# Side-chain changes in a minibinder against an Actinomycetes carrier domain-containing protein

The target was a carrier domain-containing protein from Actinomycetes, or possibly one domain of it.

Target sequence: MLHSTGMTDQLMASPRSERRTVLEEIVVAEFKTALLMPDDEELPLEDSFFELGMTSLLLTMVKQRLEERLGRGISSTALFNQPTVERLTDHLASDVLADVFEAN

Starting binder sequence: SEPIRRLSRAVDFAKRKLDDSVLKTIRKALVNFARGNREEAQKYIDELKRSESEEVRAFGVLAEELLREIEAEN

Predicted starting complex, target first:
């Protein structure tokens, strides 16, 4: 069943080729907030976010915030097994939001 | 859970209202707390609590209480 929120509506309105980038920007914003990074600082997408100062507590917070924005459940195990923003974004696109990424 | 929701609100407040230098101090506290370096984490919390800004001092007190509550639940 497709859950539609403002964010999933935004993704579906984007051309398929741009959806991954839009999703990545959303994930980056949540991680930068949780890490208290200035908006203009670059978040390393391929480094382990645990090495950047992410904690299990902050990651749980990011999970809940992403779930609210996406209207979808996200596995805690998936977050810990995907310890970079790049890998987490890939997981979200291919699993959690597969229907959104397959839609016209 | 309630402690995570309070933390989420505190982080949102900090990001919106506090200067980048203060955010760096808060981040150092959180990182050290997460790594078990409690004396070092408290050092940065105390720095916040000694700030010239009432807002920053209040945030330091709140952060200390939240971290203690989270620790007590584990």
């Amino acid at each position: 069943m497709l859950h539609s929120t403002g964010m999933t509506d935004q993704l579906m309105a984007s051309p398929r080729s741009e959806r991954r980038t839009v999703l990545e920007e959303i994930v980056v914003a949540e991680f930068k907030t949780a890490l208290l990074m200035p908006d203009d600082e670059e978040l390393p997408l391929e480094d382990s976010f645990f090495e950047l100062g992410m904690t299990s507590l902050l990651l749980t917070m990011v999970k809940q915030r992403l779930e609210e924005r996406l209207g979808r459940g996200i596995s805690s195990t998936a977050l810990f097994n995907q310890p970079t923003v790049e890998r987490l974004t890939d997981h979200l696109a291919s699993d959690v939001l597969a229907d959104v990424f397959e839609a016209n | 859970s309630e402690p995570i929701r309070r933390l989420s609100r505190a982080v949102d407040f900090a990001k919106r209202k506090l200067d980048d230098s203060v955010l760096k101090t808060i981040r150092k506290a959180l990182v050290n707390f997460a790594r078990g370096n409690r004396e070092e984490a408290q050092k940065y919390i105390d720095e916040l609590k000694r700030s010239e800004s009432e807002e920053v001092r209040a945030f330091g007190v709140l952060a200390e209480e939240l971290l203690r509550e989270i620790e007590a639940e584990n």

Nothing was measured in a laboratory; all structures and outcomes were computed predictions.

## Design 1: glycine in place of Ala34

Binder Ala34, in helix 2, rested against target Thr55. With glycine there, computed binding went up sharply. Gly34 only grazed Thr55, so removing the methyl group may have relieved crowding. This design became the reference, the best so far, on which further changes were built and judged.

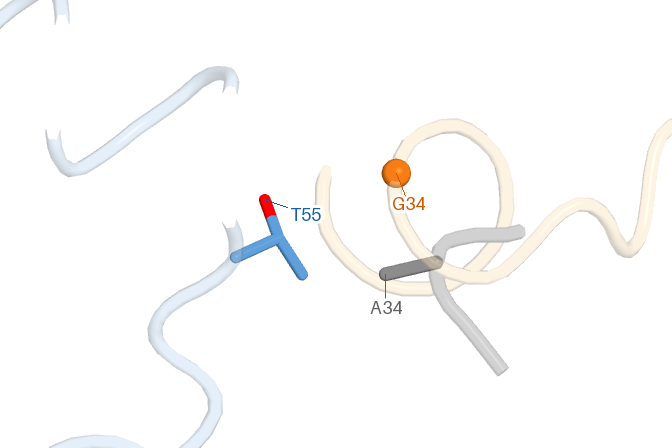
Glycine (orange) in place of binder Ala34 (gray), with target Thr55 (blue). Here and below, any dashes link polar atoms that lie close in one sampled model; some don't hold up in repeat predictions, and the text doesn't count them.

## Design 2: aspartate in place of Ser8, glycine in place of Arg27, isoleucine in place of Ala63

Binder Ser8, in helix 1, touched target Met61 and hydrogen-bonded to Arg65. Binder Arg27, in helix 2, lay against target Leu35 and Leu36 and hydrogen-bonded to the Leu52 backbone. Binder Ala63, in helix 4, had no consistent contact. The combination was strongly disfavored by the calculation and had no reliable placement. Lost hydrogen bonds may have contributed, but no change was isolated.

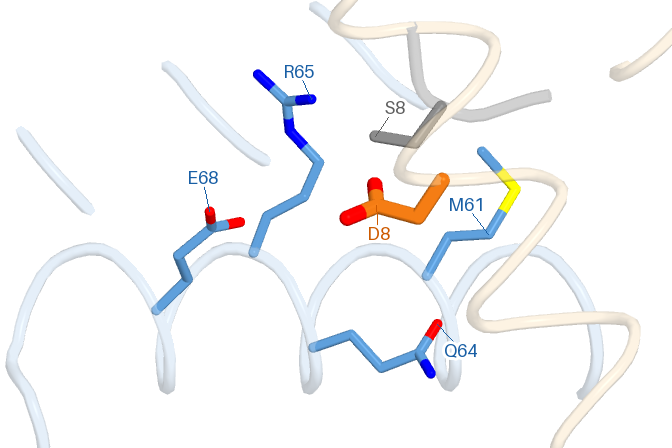
Aspartate in place of Ser8, with target Met61, Gln64, Arg65 and Glu68.

## Design 3: threonine in place of Val11, isoleucine in place of Lys15, phenylalanine in place of Arg27

In binder helix 1, Val11 touched target Thr33 and Leu36, while Lys15 hydrogen-bonded to the target's Met37 backbone and formed a salt bridge with Asp39. Binder Arg27 met target Leu35, Leu36 and Leu52. Predicted binding was greatly reduced. No dependable pose emerged, leaving the cause unresolved.

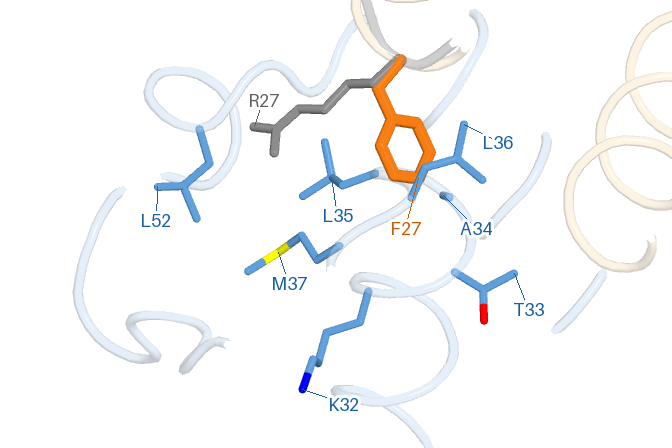
Phenylalanine in place of Arg27, overlaid on the reference pose, with target Leu35, Leu36 and Leu52.

## Design 4: valine in place of Arg27

Binder Arg27 stretched from target Leu35 and Leu36 to the Leu52 backbone. With valine as the sole change, the design underperformed badly in silico and could not be placed with confidence. Short, nonpolar valine presumably lacked both the reach and the hydrogen-bonding group needed here.

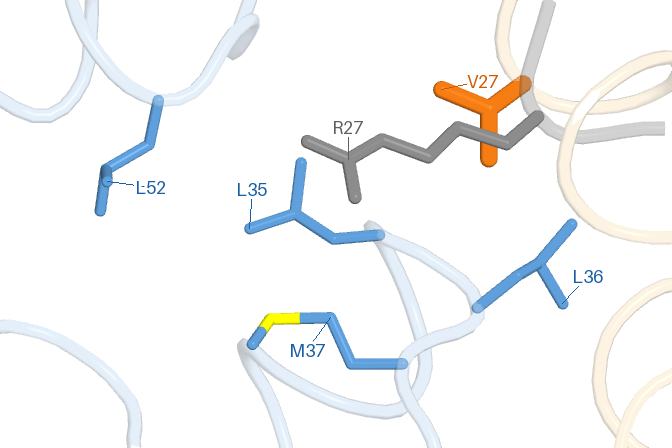
Valine in place of Arg27, with target Leu35, Leu36, Met37 and Leu52.

## Design 5: phenylalanine in place of Val11

Binder Val11 sat against target Thr33 and Leu36. With phenylalanine, computed binding went down steeply. The ring kept those partners and reached target Ala34, Leu58 and Met61, but binder Leu7 lost target Leu57 and binder Leu30 lost target Leu58. The extra bulk probably disturbed neighboring packing.

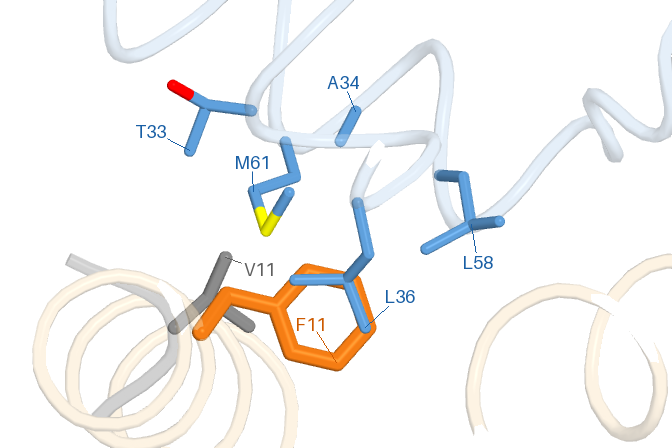
Phenylalanine in place of Val11, with target Thr33, Ala34, Leu36, Leu58 and Met61.

## Design 6: asparagine in place of Ser8, phenylalanine in place of Lys15, glycine in place of Arg27

All three binder residues made polar contacts with the target: Ser8 with Arg65, Lys15 with Met37 and Asp39, and Arg27 with Leu52. The design was expected to be a much weaker binder. Asn8 hydrogen-bonded to target Gln64 and the Met61 backbone, Phe15 leaned on target Thr33 and Leu36, and Gly27 scarcely reached Leu36. Given design 4, losing arginine was a likely contributor.

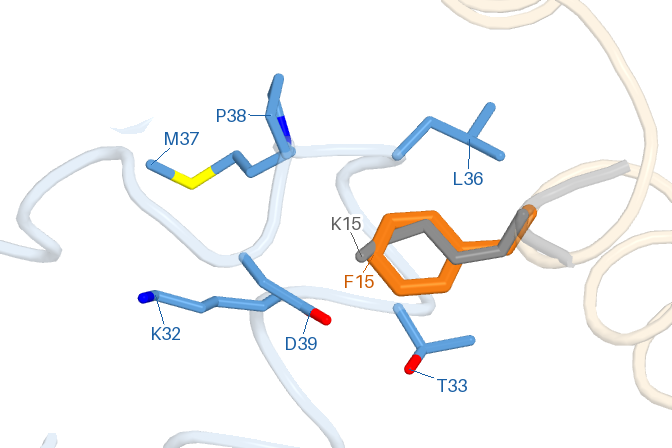
Phenylalanine in place of Lys15, with target Thr33, Leu36, Met37 and Asp39.

## Design 7: tyrosine in place of Leu23

Binder Leu23, in helix 2, made hydrophobic contact with target Leu36. The calculation heavily disfavored tyrosine and gave no trustworthy pose. A rigid aromatic ring may have fitted poorly beside Leu36.

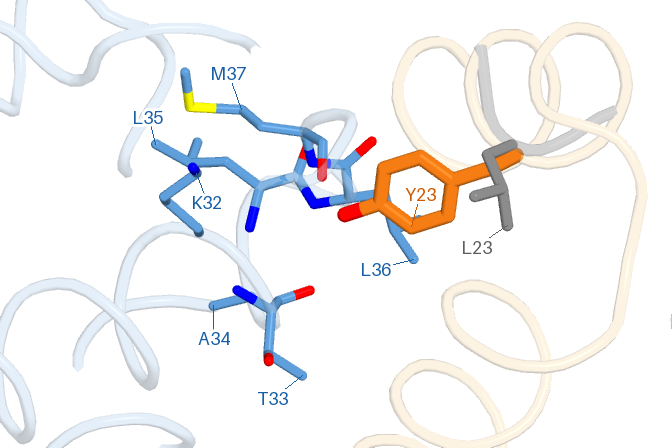
Tyrosine in place of Leu23, overlaid on the reference pose, with target Lys32 through Met37.

## Design 8: glutamate in place of Lys15, phenylalanine in place of Arg27, tryptophan in place of Val31

Binder Lys15 paired with target Asp39, binder Arg27 bonded to target Leu52, and binder Val31, in helix 2, brushed target Gly53, Thr55 and Leu58. Predicted binding was severely reduced. The binder shifted, bringing Glu15 into a salt bridge with target Arg65 but near the like-charged Glu30. Phe27 met target Thr33, Ala34, Leu58 and Arg65, and Trp31 met target Leu36 and Leu58. These gains apparently could not offset the disruption, which extended to binder Ile4, Leu7 and Ser8.

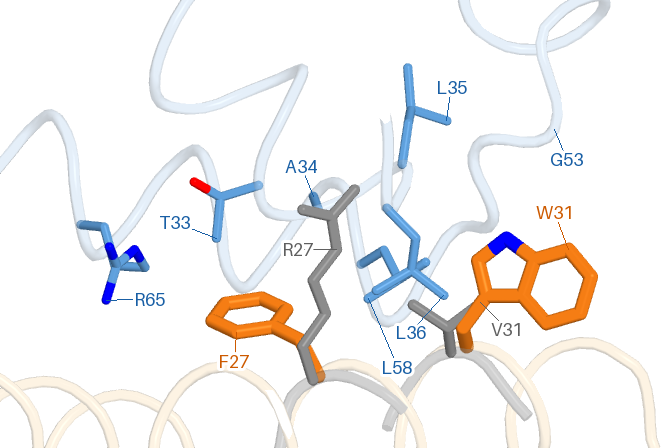
Phenylalanine in place of Arg27 and tryptophan in place of Val31, with target Thr33, Leu36, Leu58 and Arg65 and the reference overlaid on the new pose.

## Design 9: valine in place of Leu7, aspartate in place of Leu23, glutamine in place of Gly34

Binder Leu7, in helix 1, contacted target Leu57 and Met61; binder Leu23 and Gly34 adjoined target Leu36 and Thr55, respectively. Computed binding went down markedly, and placement was uncertain. A carboxylate beside hydrophobic Leu36 was one of several possible causes.

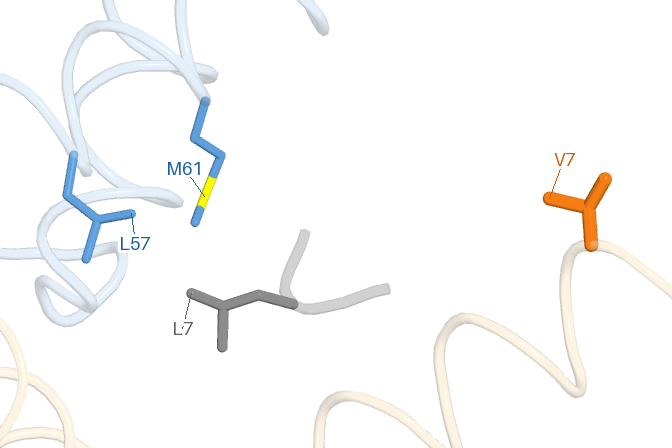
Valine in place of Leu7, overlaid on the reference pose, with target Leu57 and Met61.

## Design 10: leucine in place of Ile4, glycine in place of Arg27, valine in place of Gly34

Binder Ile4, in helix 1, lay along target Leu57, Thr60, Met61 and Gln64. Binder Arg27 bonded to target Leu52, and binder Gly34 skimmed target Thr55. The design underperformed by a wide margin in silico, with no credible pose. Removing arginine or crowding position 34 could each have been responsible.

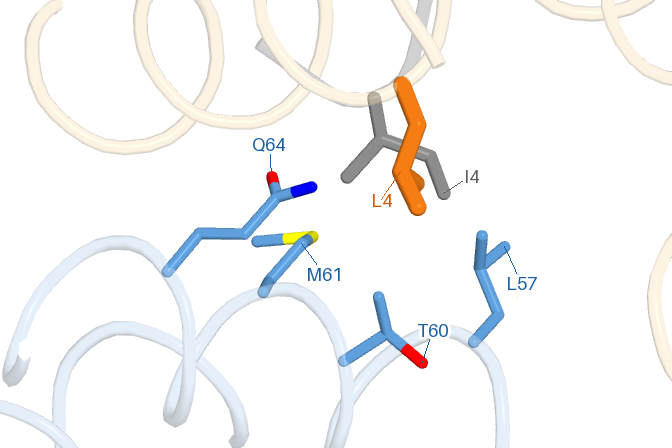
Leucine in place of Ile4, with target Leu57, Thr60, Met61 and Gln64.

## Design 11: glycine in place of Arg27

Binder Arg27 engaged target Leu35, Leu36 and the Leu52 backbone. Glycine alone greatly reduced predicted binding. Only a faint contact with Leu36 remained, and binder Leu7 lost target Leu57, although binder Lys15 gained a hydrogen bond to the target's Lys32 backbone. Losing arginine's packing and hydrogen bond could therefore have sufficed to impair designs 2, 6 and 10.

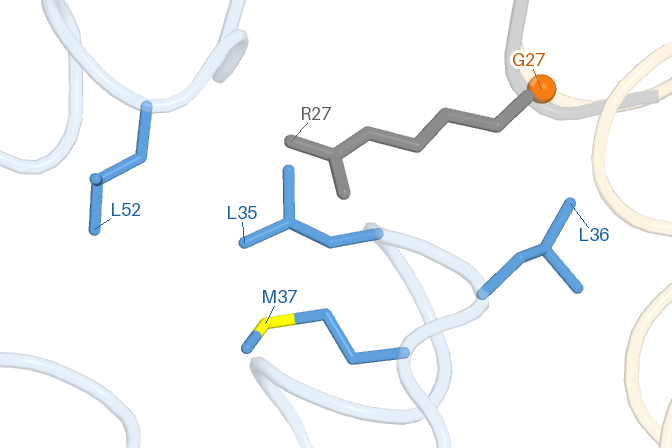
Glycine in place of Arg27, with target Leu35, Leu36, Met37 and Leu52.

## Design 12: arginine in place of Ser8, tryptophan in place of Leu23, tyrosine in place of Phe33

Binder Ser8 touched target Met61 and Arg65, while Leu23 and Phe33 in binder helix 2 touched target Leu36 and Leu57, respectively. The design was strongly disfavored by the calculation, and its pose was unresolved. Repulsion from Arg65 was plausible, as was excess bulk at position 23.

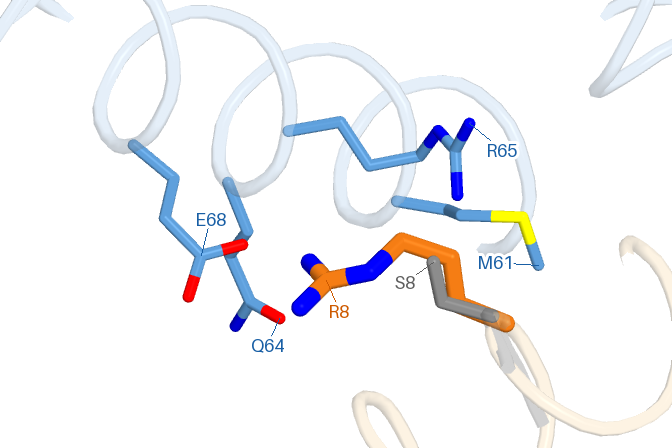
Arginine in place of Ser8, overlaid on the reference pose, with target Met61 and Arg65.

## Design 13: glutamine in place of Gly34

Binder Gly34 made only glancing contact with target Thr55. The glutamine variant was expected to be a far weaker binder. Gln34 merely brushed target Met54 and Thr55. Binder Arg27 exchanged its bond to target Leu52 for a salt bridge with Glu41, binder Phe33 lost target Leu57, and binder Leu7 gained target Leu58. Together with design 1, this suggested little room for a side chain here.

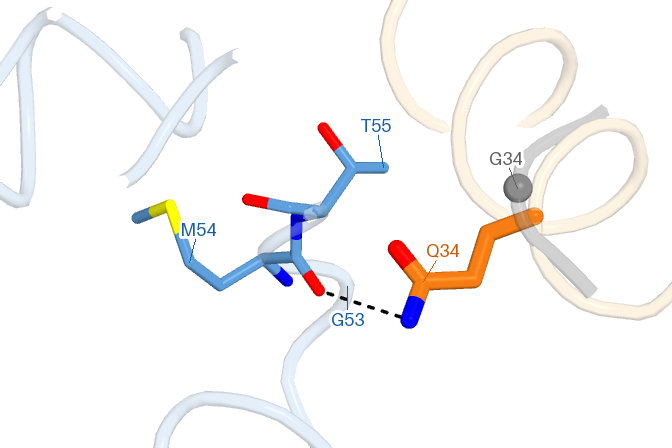
Glutamine in place of Gly34, with target Gly53, Met54 and Thr55 and the reference overlaid on the new pose.

## Design 14: leucine in place of Ile4, phenylalanine in place of Lys15, lysine in place of Leu23

Binder Ile4 touched target Leu57, Thr60, Met61 and Gln64; binder Lys15 engaged target Met37 and Asp39; and binder Leu23 met target Leu36. Predicted binding was improved, and this design became the reference. Leu4 kept those partners except Leu57, which binder Leu7 also lost. Phe15 settled against target Lys32, Thr33 and Leu36, while Lys23 still touched Leu36, probably through its flexible hydrocarbon chain. Aromatic packing may have outweighed the lost polar contacts, but no single change could be credited.

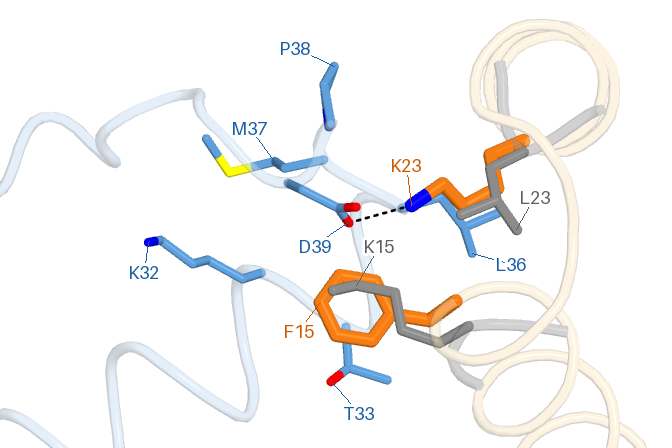
Phenylalanine in place of Lys15 and lysine in place of Leu23, with target Lys32, Thr33, Leu36 and Asp39.

## Design 15: asparagine in place of Leu4, aspartate in place of Leu7, histidine in place of Ser8

All three binder residues touched target Met61; Leu4 also met target Thr60 and Gln64, and Ser8 bonded to target Arg65. Computed binding went down drastically, with no reliable placement. Polar and charged groups probably suited the hydrophobic Met61 surface poorly.

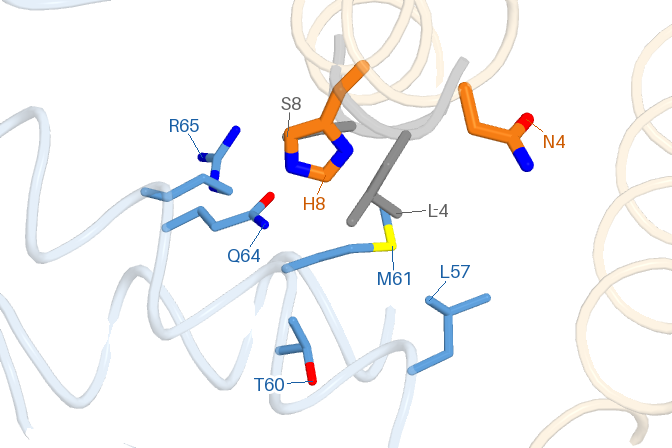
Histidine in place of Ser8 and asparagine in place of Leu4, with target Thr60, Met61, Gln64 and Arg65.

## Design 16: arginine in place of Leu30

Binder Leu30, in helix 2, rested on target Leu58. Arginine substantially underperformed in silico. It touched target Leu36, Gly53 and Leu58 and hydrogen-bonded to the target's Ala34 backbone, but the pose moved. Binder Leu4 and Leu7 gained contacts, whereas binder Val11, Phe15 and Arg27 lost their links to target Leu36, Lys32 and Leu52, respectively. Accommodating a long, charged side chain among leucines likely displaced the binder.

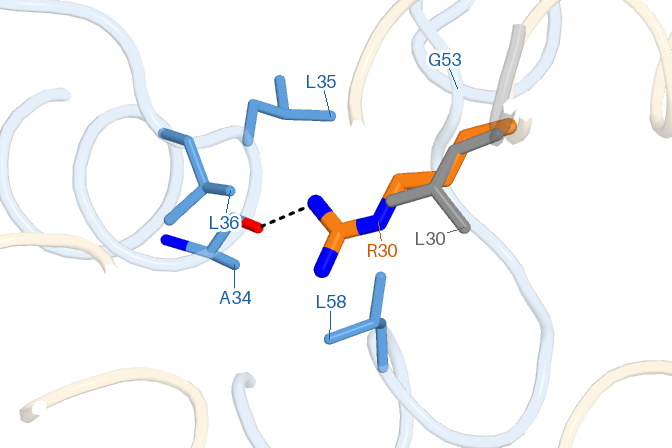
Arginine in place of Leu30, with target Ala34, Leu36, Gly53 and Leu58 and the reference overlaid on the new pose.

## Design 17: lysine in place of Leu4, glycine in place of Arg27, glutamine in place of Val31

Binder Leu4 contacted target Thr60, Met61 and Gln64, binder Arg27 bonded to target Leu52, and binder Val31 touched target Gly53. Predicted binding was sharply reduced, and no convincing pose emerged. Judging from design 11, removing arginine may have been enough.

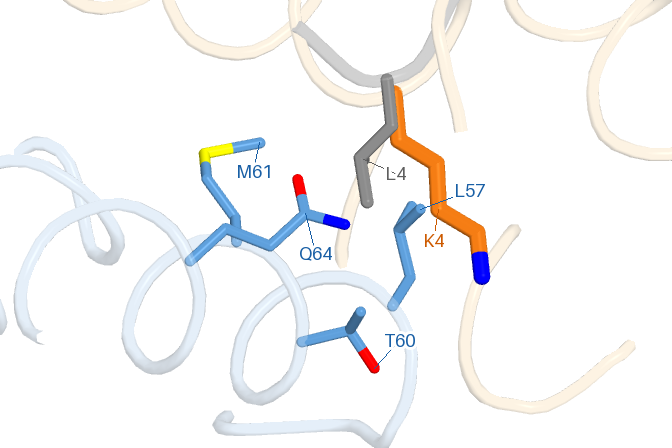
Lysine in place of Leu4, overlaid on the reference pose, with target Thr60, Met61 and Gln64.

## Design 18: valine in place of Asp12

Binder Asp12, in helix 1, formed a salt bridge with target Arg65. Valine was heavily disfavored by the calculation, and the binder's position became uncertain. The charge pair probably helped anchor the helix.

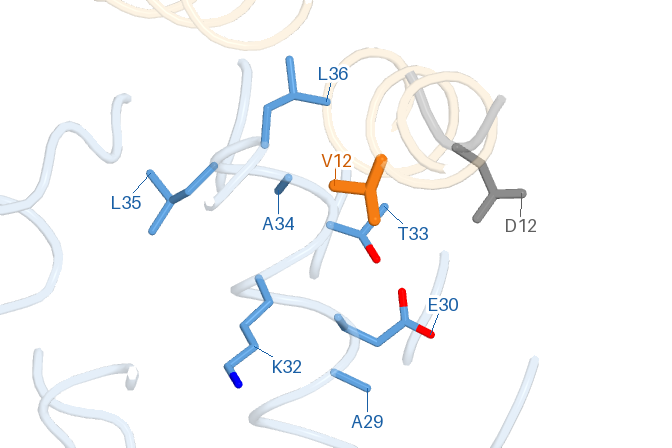
Valine in place of Asp12, overlaid on the reference pose, with target Glu30, Thr33 and Leu36 among nearby residues.

## The final design and what the predictions favored

Design 14 was best overall and far outperformed the starting binder in silico. It carried leucine in place of Ile4, phenylalanine in place of Lys15, lysine in place of Leu23 and glycine in place of Ala34.

Final binder sequence: SEPLRRLSRAVDFAFRKLDDSVKKTIRKALVNFGRGNREEAQKYIDELKRSESEEVRAFGVLAEELLREIEAEN

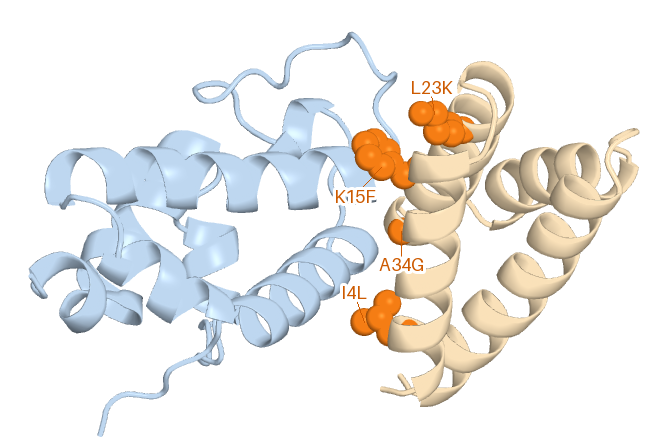
The final complex, with the target pale blue, the binder pale orange and the changed side chains as orange spheres.

The predictions favored a largely hydrophobic face on binder helices 1 and 2, with Leu4, Leu7, Val11, Ile26 and Leu30 covering target Leu36, Leu58 and Met61. They also favored polar anchors: binder Arg27 for the target's Leu52 backbone, and binder Asp12, alongside Ser8, for target Arg65. Glycine was preferred at binder position 34, opposite target Thr55. Binder Leu4, Phe15 and Lys23 were favored only as a set.

On the evidence of single changes, the predictions favored avoiding aromatic bulk at binder positions 11 and 23, arginine at 30, a side chain at 34, and the loss of Asp12 or Arg27.